Client: The target is a secretion system C-terminal sorting domain-containing protein from Prevotellaceae.

Its sequence: MRMPSATQVAADYEDRVVTVGISRYTGNVQVYVYDANGIVVGYTVSSISGSGTVTLDTSNLPQGDYTLCIILDNATYSGEFLI

The starting nanobody, numbered sequentially: EVQLLESGGGLVQAGDSLRLSCAASGRTSSINAMGWFRQAPGKEREFVAAIRLVRGTTYYADSVKGRFTISRDNAKNTVYLQMNSLKPEDTAIYYCAAYLNILLDGLDDEEGYDYWGQGTQVTVSS

Predicted starting complex, target first:
Amino acid sequence: MRMPSATQVAADYEDRVVTVGISRYTGNVQVYVYDANGIVVGYTVSSISGSGTVTLDTSNLPQGDYTLCIILDNATYSGEFLI
Amino acid sequence: EVQLLESGGGLVQAGDSLRLSCAASGRTSSINAMGWFRQAPGKEREFVAAIRLVRGTTYYADSVKGRFTISRDNAKNTVYLQMNSLKPEDTAIYYCAAYLNILLDGLDDEEGYDYWGQGTQVTVSS
Repeated sequence: MRMPSATQVAADYEDRVVTVGISRYTGNVQVYVYDANGIVVGYTVSSISGSGTVTLDTSNLPQGDYTLCIILDNATYSGEFLI
Repeated sequence: EVQLLESGGGLVQAGDSLRLSCAASGRTSSINAMGWFRQAPGKEREFVAAIRLVRGTTYYADSVKGRFTISRDNAKNTVYLQMNSLKPEDTAIYYCAAYLNILLDGLDDEEGYDYWGQGTQVTVSS
């Protein structure tokens, strides 16, 4: 019998869209994007049952450094990306 | 799509230095980290070094710490691997790889990298 894996979260940026993929998780997901000054410039919330994808459109954001923050019921993930 | 091109490999003697370059082209704005891996004949590919492109944080395999330095030039979409005090054990094909996941976890794990270069041969004679 294989032991189940923990929640897996991955995120990428392509074609002006941030895509967050989540597996082995049921609950709420909040996604924030902060600019280089720490200002929230993107936000979305969704519900996931088992697995799912959350997207955030960045078409109106200028080139620069950004921080992605993903908040689950039991964990928080973050990373940096360039637009 | 991302293309990676390594250069700078060659034949050197133990104790010598060599600098590898990896130029990225295509959708380079999607890359969040870049790494170097190497594969010696008959061995599995192993992690060498990685760098986060936004913050510049560097990571090294224990076998190369203090001898190798990874650096980046974001304006040229290029990363470098400065290899000093080379040993015969460093002989390998060196591969550049690009990491697109924004959540920068496990940069020493080759399975997390999305795009790979063709490799450049480094041979260190005794």

Consultant: Nothing here is measured experimentally; the structures and binding effects are all computational predictions.

Client: What is the effect of Val54Ser on binding?

Consultant: Positive, as predicted. In the binder's CDR2, Val54 rests against the target's Asp65, Glu80, Phe81 and Leu82. Serine gives up Leu82 but hydrogen-bonds to Asp65 and the Phe81 backbone, while the binder's Arg55 also settles against Asp65. A small hydroxyl probably suits this partly acidic patch better than a purely hydrophobic group. This variant becomes the working design.

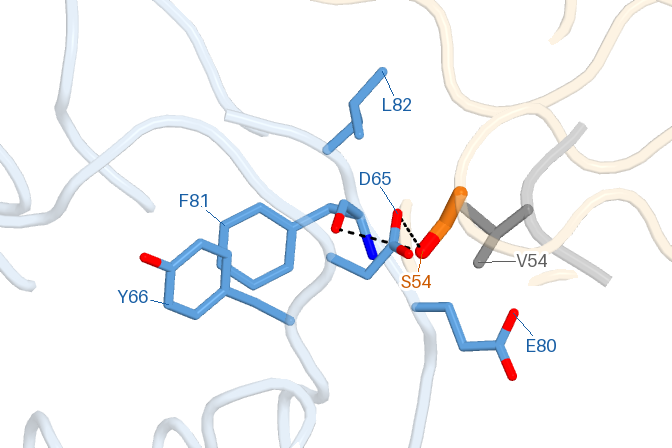
Val54Ser beside the target's Asp65, Glu80 and Phe81, with the old side chain gray, the new one orange and target residues blue. Here and below, any dashes link polar atoms that lie close in one sampled model; the description keeps to bonds found in a majority of the models.

Client: How does Ser54Val+Asn101Ser affect binding strength?

Consultant: Predicted strength drops sharply. No reliable binding arrangement emerges, so the new contacts are unknown. The variant removes the Ser54 hydroxyl and shortens CDR3's Asn101, which lies on the target's Ala10 and hydrogen-bonds to the Ala11 backbone. The damage cannot be divided between them, and the working design stands.

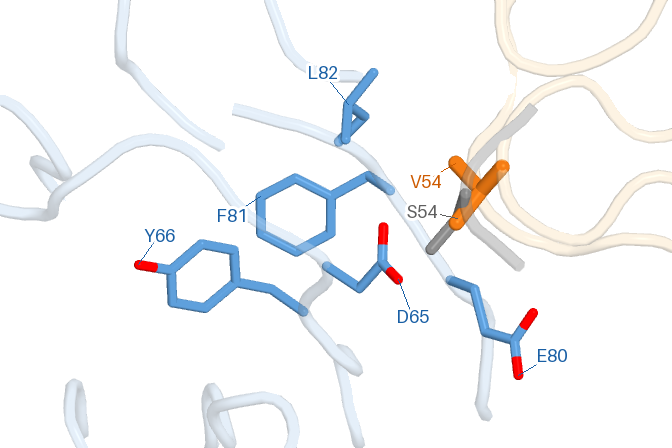
Ser54Val with the target's Asp65, Glu80, Phe81 and Leu82.

Client: Does Arg52Lys leave binding better or worse than in the working design?

Consultant: Neither; computed binding is about equal. Arg52, in CDR2, forms a salt bridge with the target's Glu80, whereas the shorter lysine only grazes it. That bridge appears dispensable, perhaps because the binder's Arg55 also pairs with Glu80. Arginine stays for now.

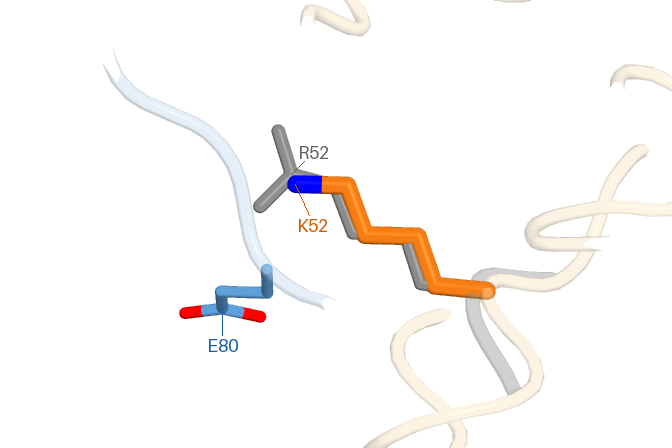
Arg52Lys and the target's Glu80.

Client: What is the effect of Ser30Arg+Leu103Tyr?

Consultant: Strongly negative in the prediction, with no dependable model of the complex. Beforehand, CDR1's Ser30 hydrogen-bonds to the backbone of the target's Tyr13, and CDR3's Leu103 nestles among the target's Val9, Ala10, Ala11, Ile70, Tyr77 and Ser78. A tyrosine ring may be too bulky for that largely hydrophobic site, though this pair alone cannot establish it. Neither substitution is kept.

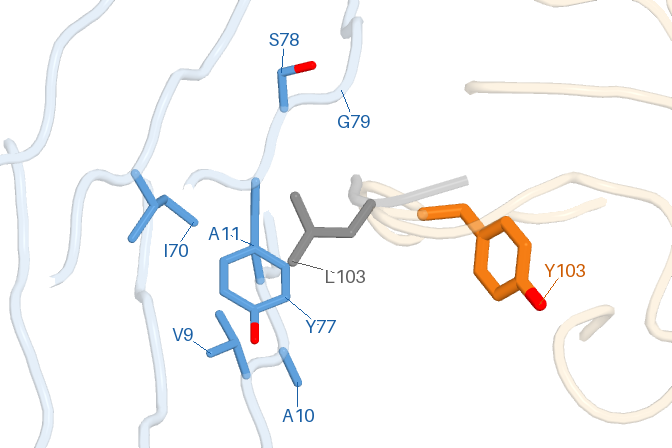
Leu103Tyr among the target's Val9, Ala11, Ile70 and Tyr77.

Client: And the impact of Ser30Arg+Leu104Ala on binding strength?

Consultant: Predicted strength increases. Arg30 trades serine's backbone hydrogen bond for packing and a salt bridge with the target's Glu14, while the binder's Arg52 loses its bridge to Glu80. Position 104, in CDR3, has no lasting target contact as leucine or alanine. A long, positive side chain beside an acidic residue is the likelier source of the gain, although an indirect effect of alanine is possible. It also makes Tyr103 the main suspect in the previous variant. Both substitutions carry forward.

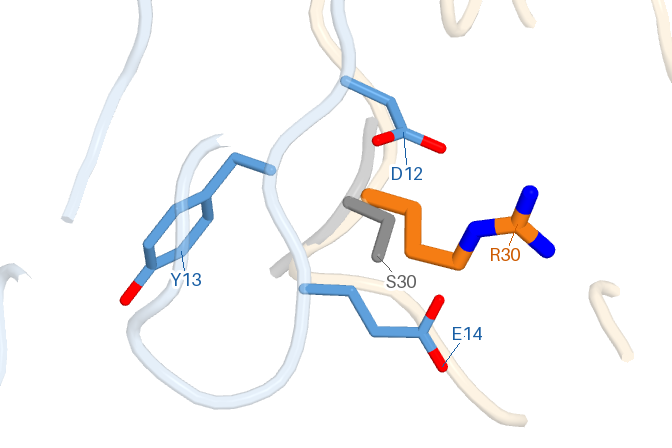
Ser30Arg near the target's Asp12, Tyr13 and Glu14.

Client: Is binding better or worse with Asn32Gly+Ile102Val?

Consultant: Worse, by prediction. CDR1's Asn32 only brushes the target around Phe81, and glycine makes no persistent contact. CDR3's Ile102 forms a backbone-to-backbone hydrogen bond with the target's Ala11 and packs against Ala11, Asp12, Tyr13, Leu68, Gly79 and Phe81. Valine keeps that bond and adds one to Glu80, but loses Tyr13, Leu68 and Gly79. New polar contacts from the binder's Arg27 and Arg52 evidently do not compensate. Thinner packing may be the cost, or glycine may loosen CDR1. The working design is unchanged.

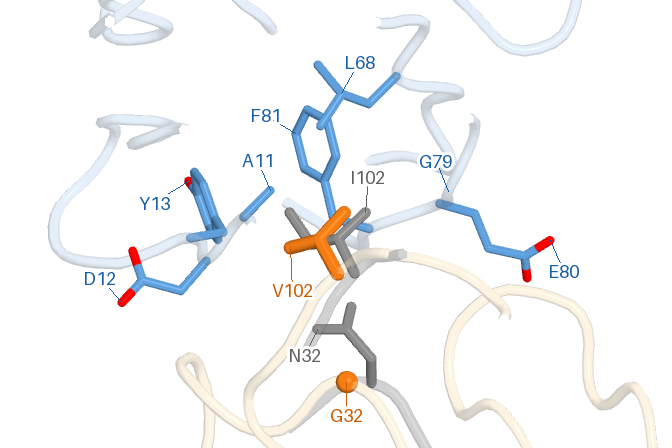
Ile102Val and Asn32Gly with the target's Ala11, Tyr13, Leu68 and Phe81.

Client: What does Asn32Arg do?

Consultant: Its predicted effect is negative. Arginine lies against the target's Phe81, which asparagine only skims, but forms no salt bridge, and the binder's Ser54 loses its packing on Glu80. The larger side chain may disturb its neighbors without finding a partner for its charge. Asn32 stays.

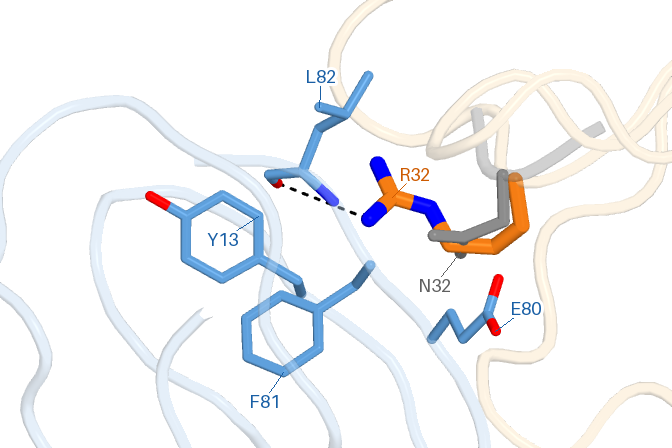
Asn32Arg near the target's Glu80, Phe81 and Leu82.

Client: What happens to binding strength with Leu100Phe+Leu103Ile?

Consultant: It increases in the model. Both positions are in CDR3. Leu100 just grazes the target's Ala11, and phenylalanine grazes Ala11 and Asp12. Ile103 keeps leucine's contacts with the target's Ile70, Tyr77 and Ser78 but loses Val9, Ala10 and Ala11. The contacts do not explain the gain; the branched isoleucine or the aromatic ring might steady the loop. Both join the working design.

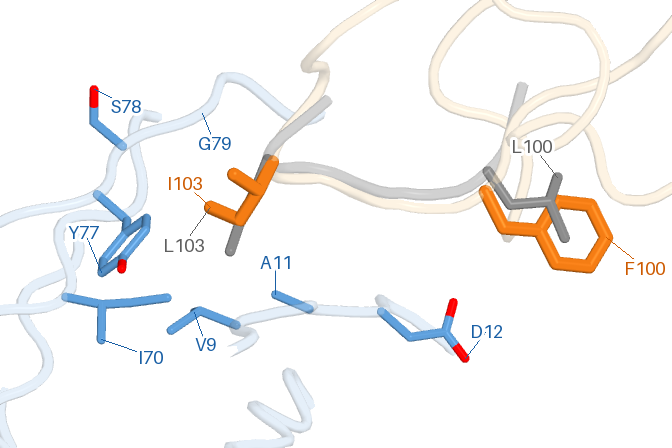
Leu103Ile and Leu100Phe with the target's Ala11, Asp12, Ile70 and Tyr77.

Client: With Asn101Glu, does the nanobody bind better or worse than the working design?

Consultant: Neither; the predictions are about level. Like asparagine, glutamate lies on the target's Ala10 and hydrogen-bonds to the Ala11 backbone, and it adds some packing on Ala11. Its charge finds no partner, and the preserved contacts may be why little changes. Asn101 remains.

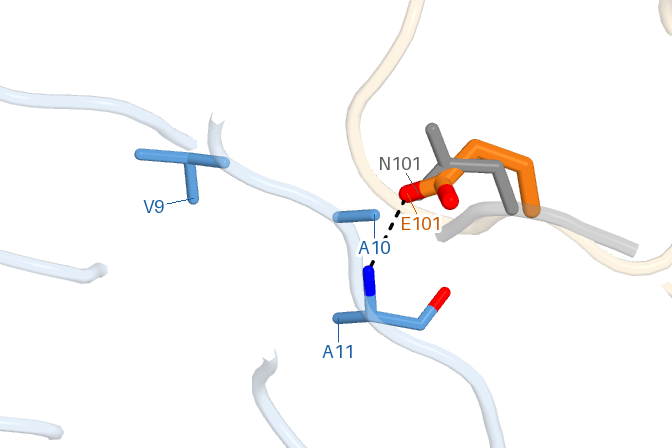
Asn101Glu alongside the target's Val9, Ala10 and Ala11.

Client: What effect does Arg30Ser+Ile103Leu have?

Consultant: A negative one, as computed. In the working design, Arg30 now forms salt bridges with both Asp12 and Glu14 of the target. Serine replaces these with its hydrogen bond to the Tyr13 backbone. Leu103 regains the target's Val9, Ala10 and Ala11, so touching more residues is not enough. The lost charge pairing is a plausible cause, though leucine may contribute. Arg30 and Ile103 stay.

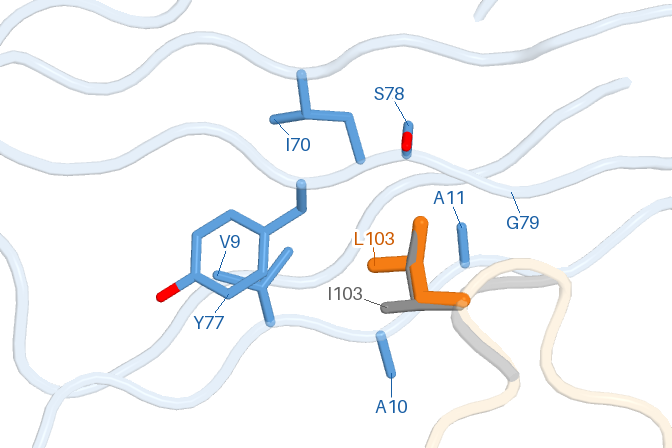
Ile103Leu among the target's Val9, Ala10, Ala11, Ile70 and Tyr77.

Client: What is the impact of Phe100Val+Ile102Tyr on binding strength?

Consultant: Predicted strength falls steeply, and the binder has no credible placement on the target. Phe100 is peripheral, whereas Ile102 sits against the target's Leu68 and Phe81 with its backbone bonded to Ala11. I suspect tyrosine is too large to fit while preserving that bond, but Val100 could also alter the loop. The variant is set aside.

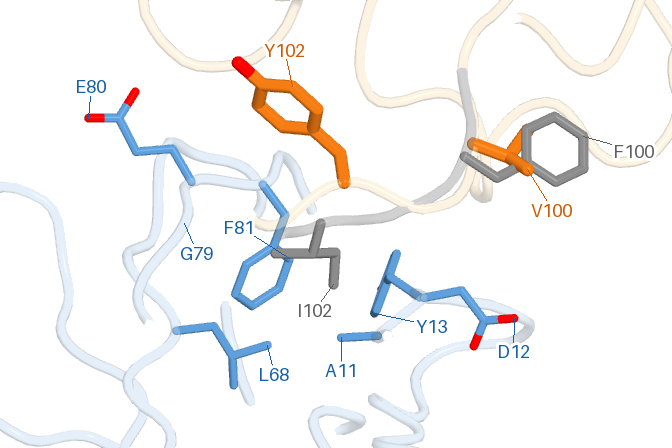
Ile102Tyr and Phe100Val with the target's Ala11, Asp12, Leu68 and Phe81.

Client: Is Arg30Ser+Phe100Leu better or worse than the working design?

Consultant: Worse for predicted binding. Ser30 again exchanges the salt bridges to the target's Asp12 and Glu14 for a hydrogen bond to the Tyr13 backbone. Leu100 skims Ala11 and Asp12 just as phenylalanine does. Both pairs that restore Ser30 fare worse, which supports a role for arginine without isolating it. Neither substitution is adopted.

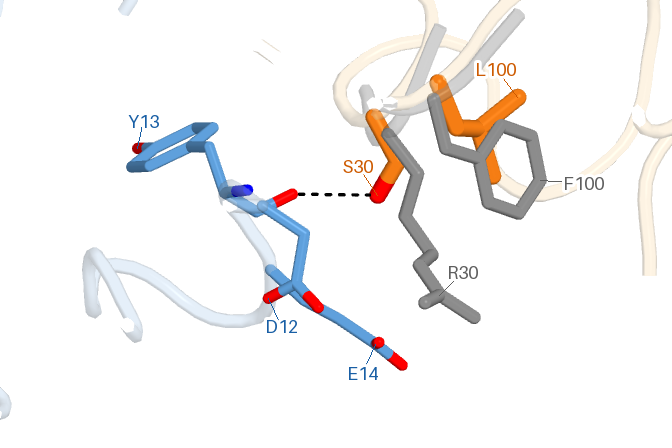
Arg30Ser and Phe100Leu near the target's Asp12, Tyr13 and Glu14.

Client: What is the effect of Ser29Asp+Arg52Lys?

Consultant: Positive, in the prediction. CDR1's Ser29 hardly reaches the target's Tyr13. Aspartate packs against it and hydrogen-bonds to the backbone of Asp15, in a target loop, despite lying near that residue's negative charge. Position 52 only brushes Glu80 either way. Elsewhere, the binder's Ser54 picks up its hydrogen bond to the Phe81 backbone again, and Ile102 loses Tyr13. Since Arg52Lys alone is neutral in an earlier design, Asp29 is the likelier contributor. Both carry forward.

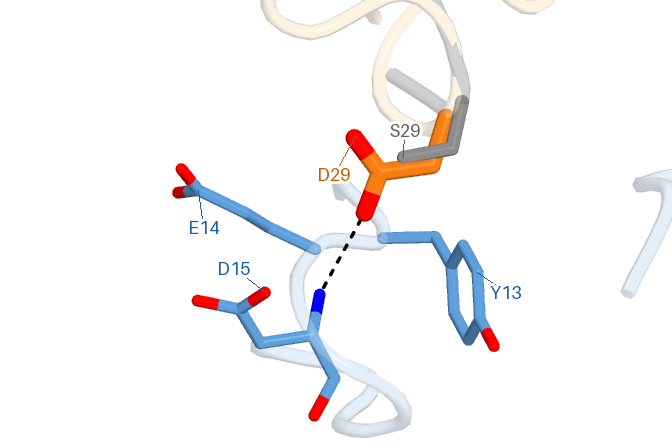
Ser29Asp beside the target's Tyr13, Glu14 and Asp15.

Client: On this working design, how does Ser54Val+Asn101Ser affect binding strength?

Consultant: Computed strength decreases greatly. Ser101 keeps asparagine's contacts with the target's Ala10 and Ala11. Val54 packs on Glu80, Phe81 and Leu82 but cannot make serine's hydrogen bonds to Asp65 and the Phe81 backbone, and the binder's Asp29 loses hold of Tyr13 and Asp15. The first variant points to valine as part of the cause, though Ser101 is not cleared. The working design stands.

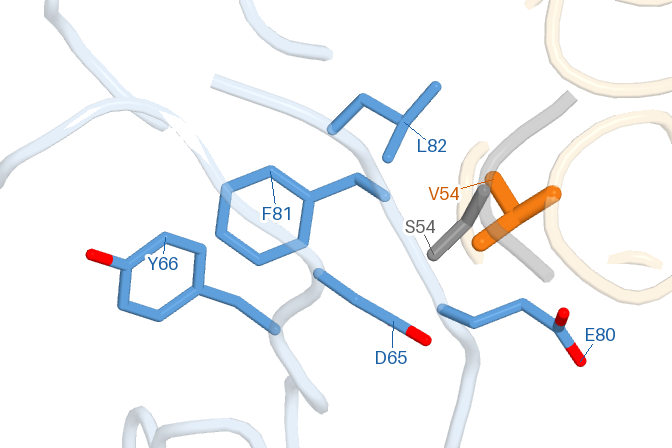
Ser54Val against the target's Asp65, Glu80, Phe81 and Leu82.

Client: Does Arg30Lys+Ser54Gly leave binding better or worse?

Consultant: Much worse, as modelled. Lys30 keeps the salt bridge to the target's Glu14 but not to Asp12, perhaps lacking the reach of arginine's broad charged group. Gly54 loses serine's hydrogen bonds and packing, only skimming Asp65 and Leu82. The binder's Asp29 also loses its packing and hydrogen bond. With CDR1 and CDR2 both affected, neither substitution takes sole blame, and neither is kept.

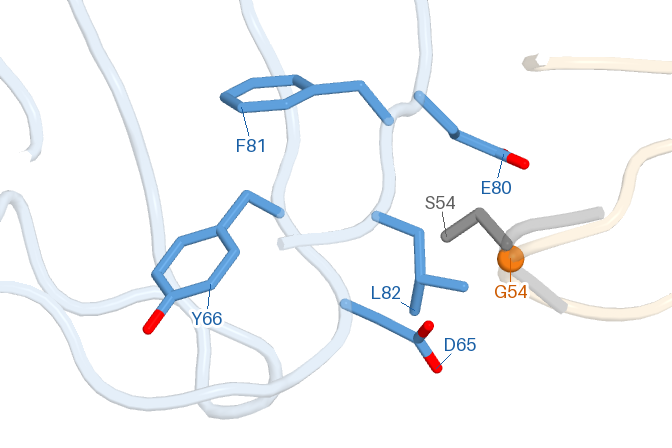
Ser54Gly near the target's Asp65, Glu80, Phe81 and Leu82.

Client: What is the effect of Ser54Pro+Ile102Met?

Consultant: The predicted effect is strongly negative. Like valine, Pro54 lies on the target's Glu80, Phe81 and Leu82 without serine's hydrogen bonds. Met102 retains the backbone bond to Ala11 and reaches the target's Tyr13 and Val18, but leaves Gly79, while the binder's Ile103 loses Ser78. The missing hydroxyl fits the pattern at position 54, and methionine's own effect is uncertain. Ser54 and Ile102 stay.

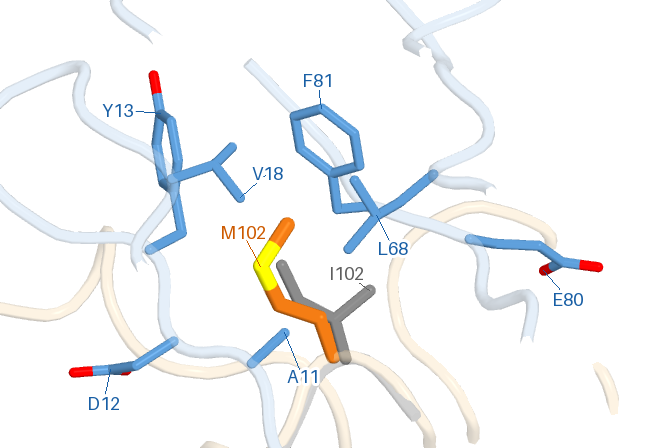
Ile102Met among the target's Ala11, Tyr13, Val18, Leu68 and Phe81.

Client: What impact does Phe100Leu+Ile102Val have on binding strength?

Consultant: Strength is predicted to decrease. Leu100 stays peripheral, and here Val102 touches the same target residues as isoleucine, backbone bond included. Farther off, the binder's Asp29 loses Tyr13 and Arg30 loses its bridge to Asp12, while Ile103 gains Ala11. The local contacts offer no clear explanation; smaller side chains may fill the space less snugly and shift the binder. The working design is retained.

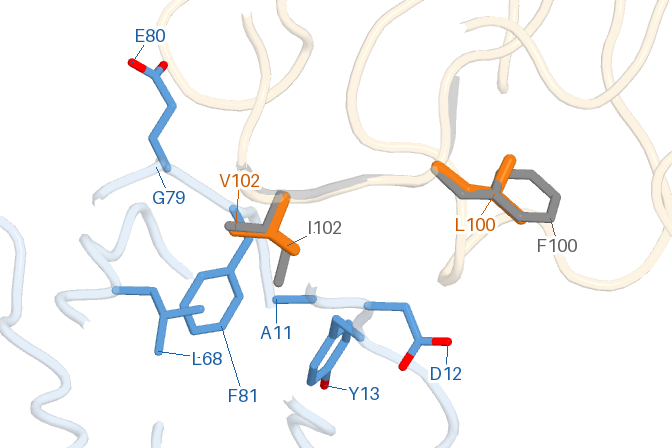
Ile102Val and Phe100Leu with the target's Ala11, Asp12, Leu68 and Phe81.

Client: Is binding better or worse with Asn32Leu+Ile102Phe?

Consultant: Far worse in the prediction, which yields no trustworthy bound arrangement. Asn32 and Ile102 both rest on the target's Phe81 in the working design. As with tyrosine, a ring at 102 may crowd the site, although Leu32 could share responsibility. Neither is kept.

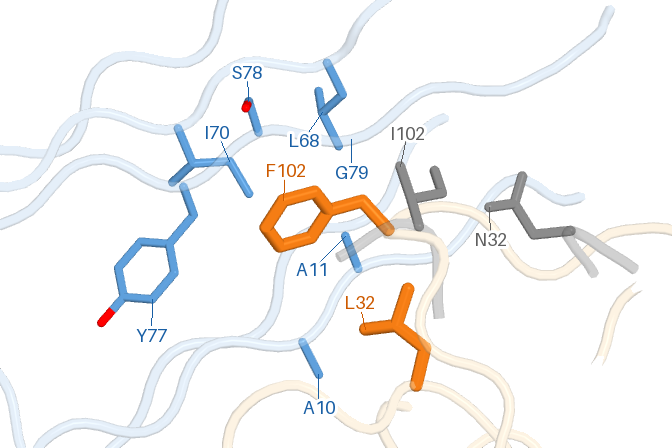
Ile102Phe and Asn32Leu with the target's Ala11, Leu68, Ile70 and Tyr77.

Client: Which design is best overall?

Consultant: The working design, carrying Ser29Asp+Ser30Arg+Arg52Lys+Val54Ser+Leu100Phe+Leu103Ile+Leu104Ala. It is predicted to bind far better than the starting nanobody, and its interface is modelled with confidence.

Its sequence: EVQLLESGGGLVQAGDSLRLSCAASGRTDRINAMGWFRQAPGKEREFVAAIKLSRGTTYYADSVKGRFTISRDNAKNTVYLQMNSLKPEDTAIYYCAAYFNIIADGLDDEEGYDYWGQGTQVTVSS

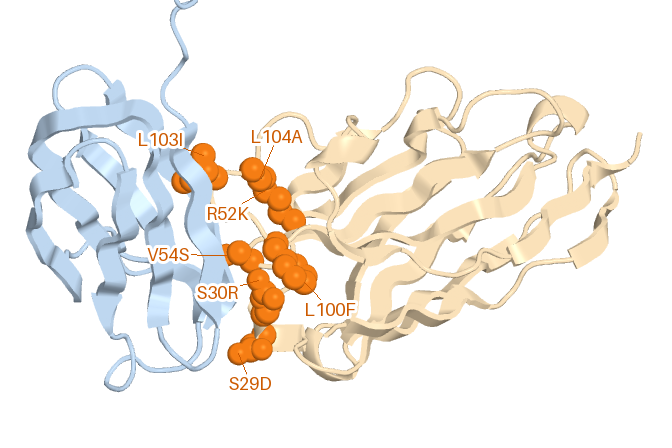
The whole final complex, with the target pale blue, the binder pale orange and side chains that differ from the start as orange spheres.

Client: So what does this target want from a binder?

Consultant: The predictions favor a compact hydrophobic center with polar contacts on either side. In CDR3, Ile102 lies against the target's Leu68 and Phe81 and pairs its backbone with the strand at Ala11, while Ile103 covers Ile70, Tyr77 and Ser78. Position 101 accepts asparagine or glutamate, both bonding to the Ala11 backbone.

In CDR1, they favor Arg27 and Arg30 facing the target's acidic Asp12, Glu14 and Asp15, with Asp29 bonded to the Asp15 backbone, although Arg27 is never varied. In CDR2, the clearest preference is serine at 54, hydrogen-bonded to the target's Asp65 and Phe81 backbone, beside Arg55 paired with Glu80. Position 52 takes either arginine or lysine.

They disfavor arginine at 32 and valine at 54. On evidence from paired substitutions only, they also argue against glycine or proline at 54, serine or lysine at 30, valine or methionine at 102, and especially aromatic rings at 102 or 103.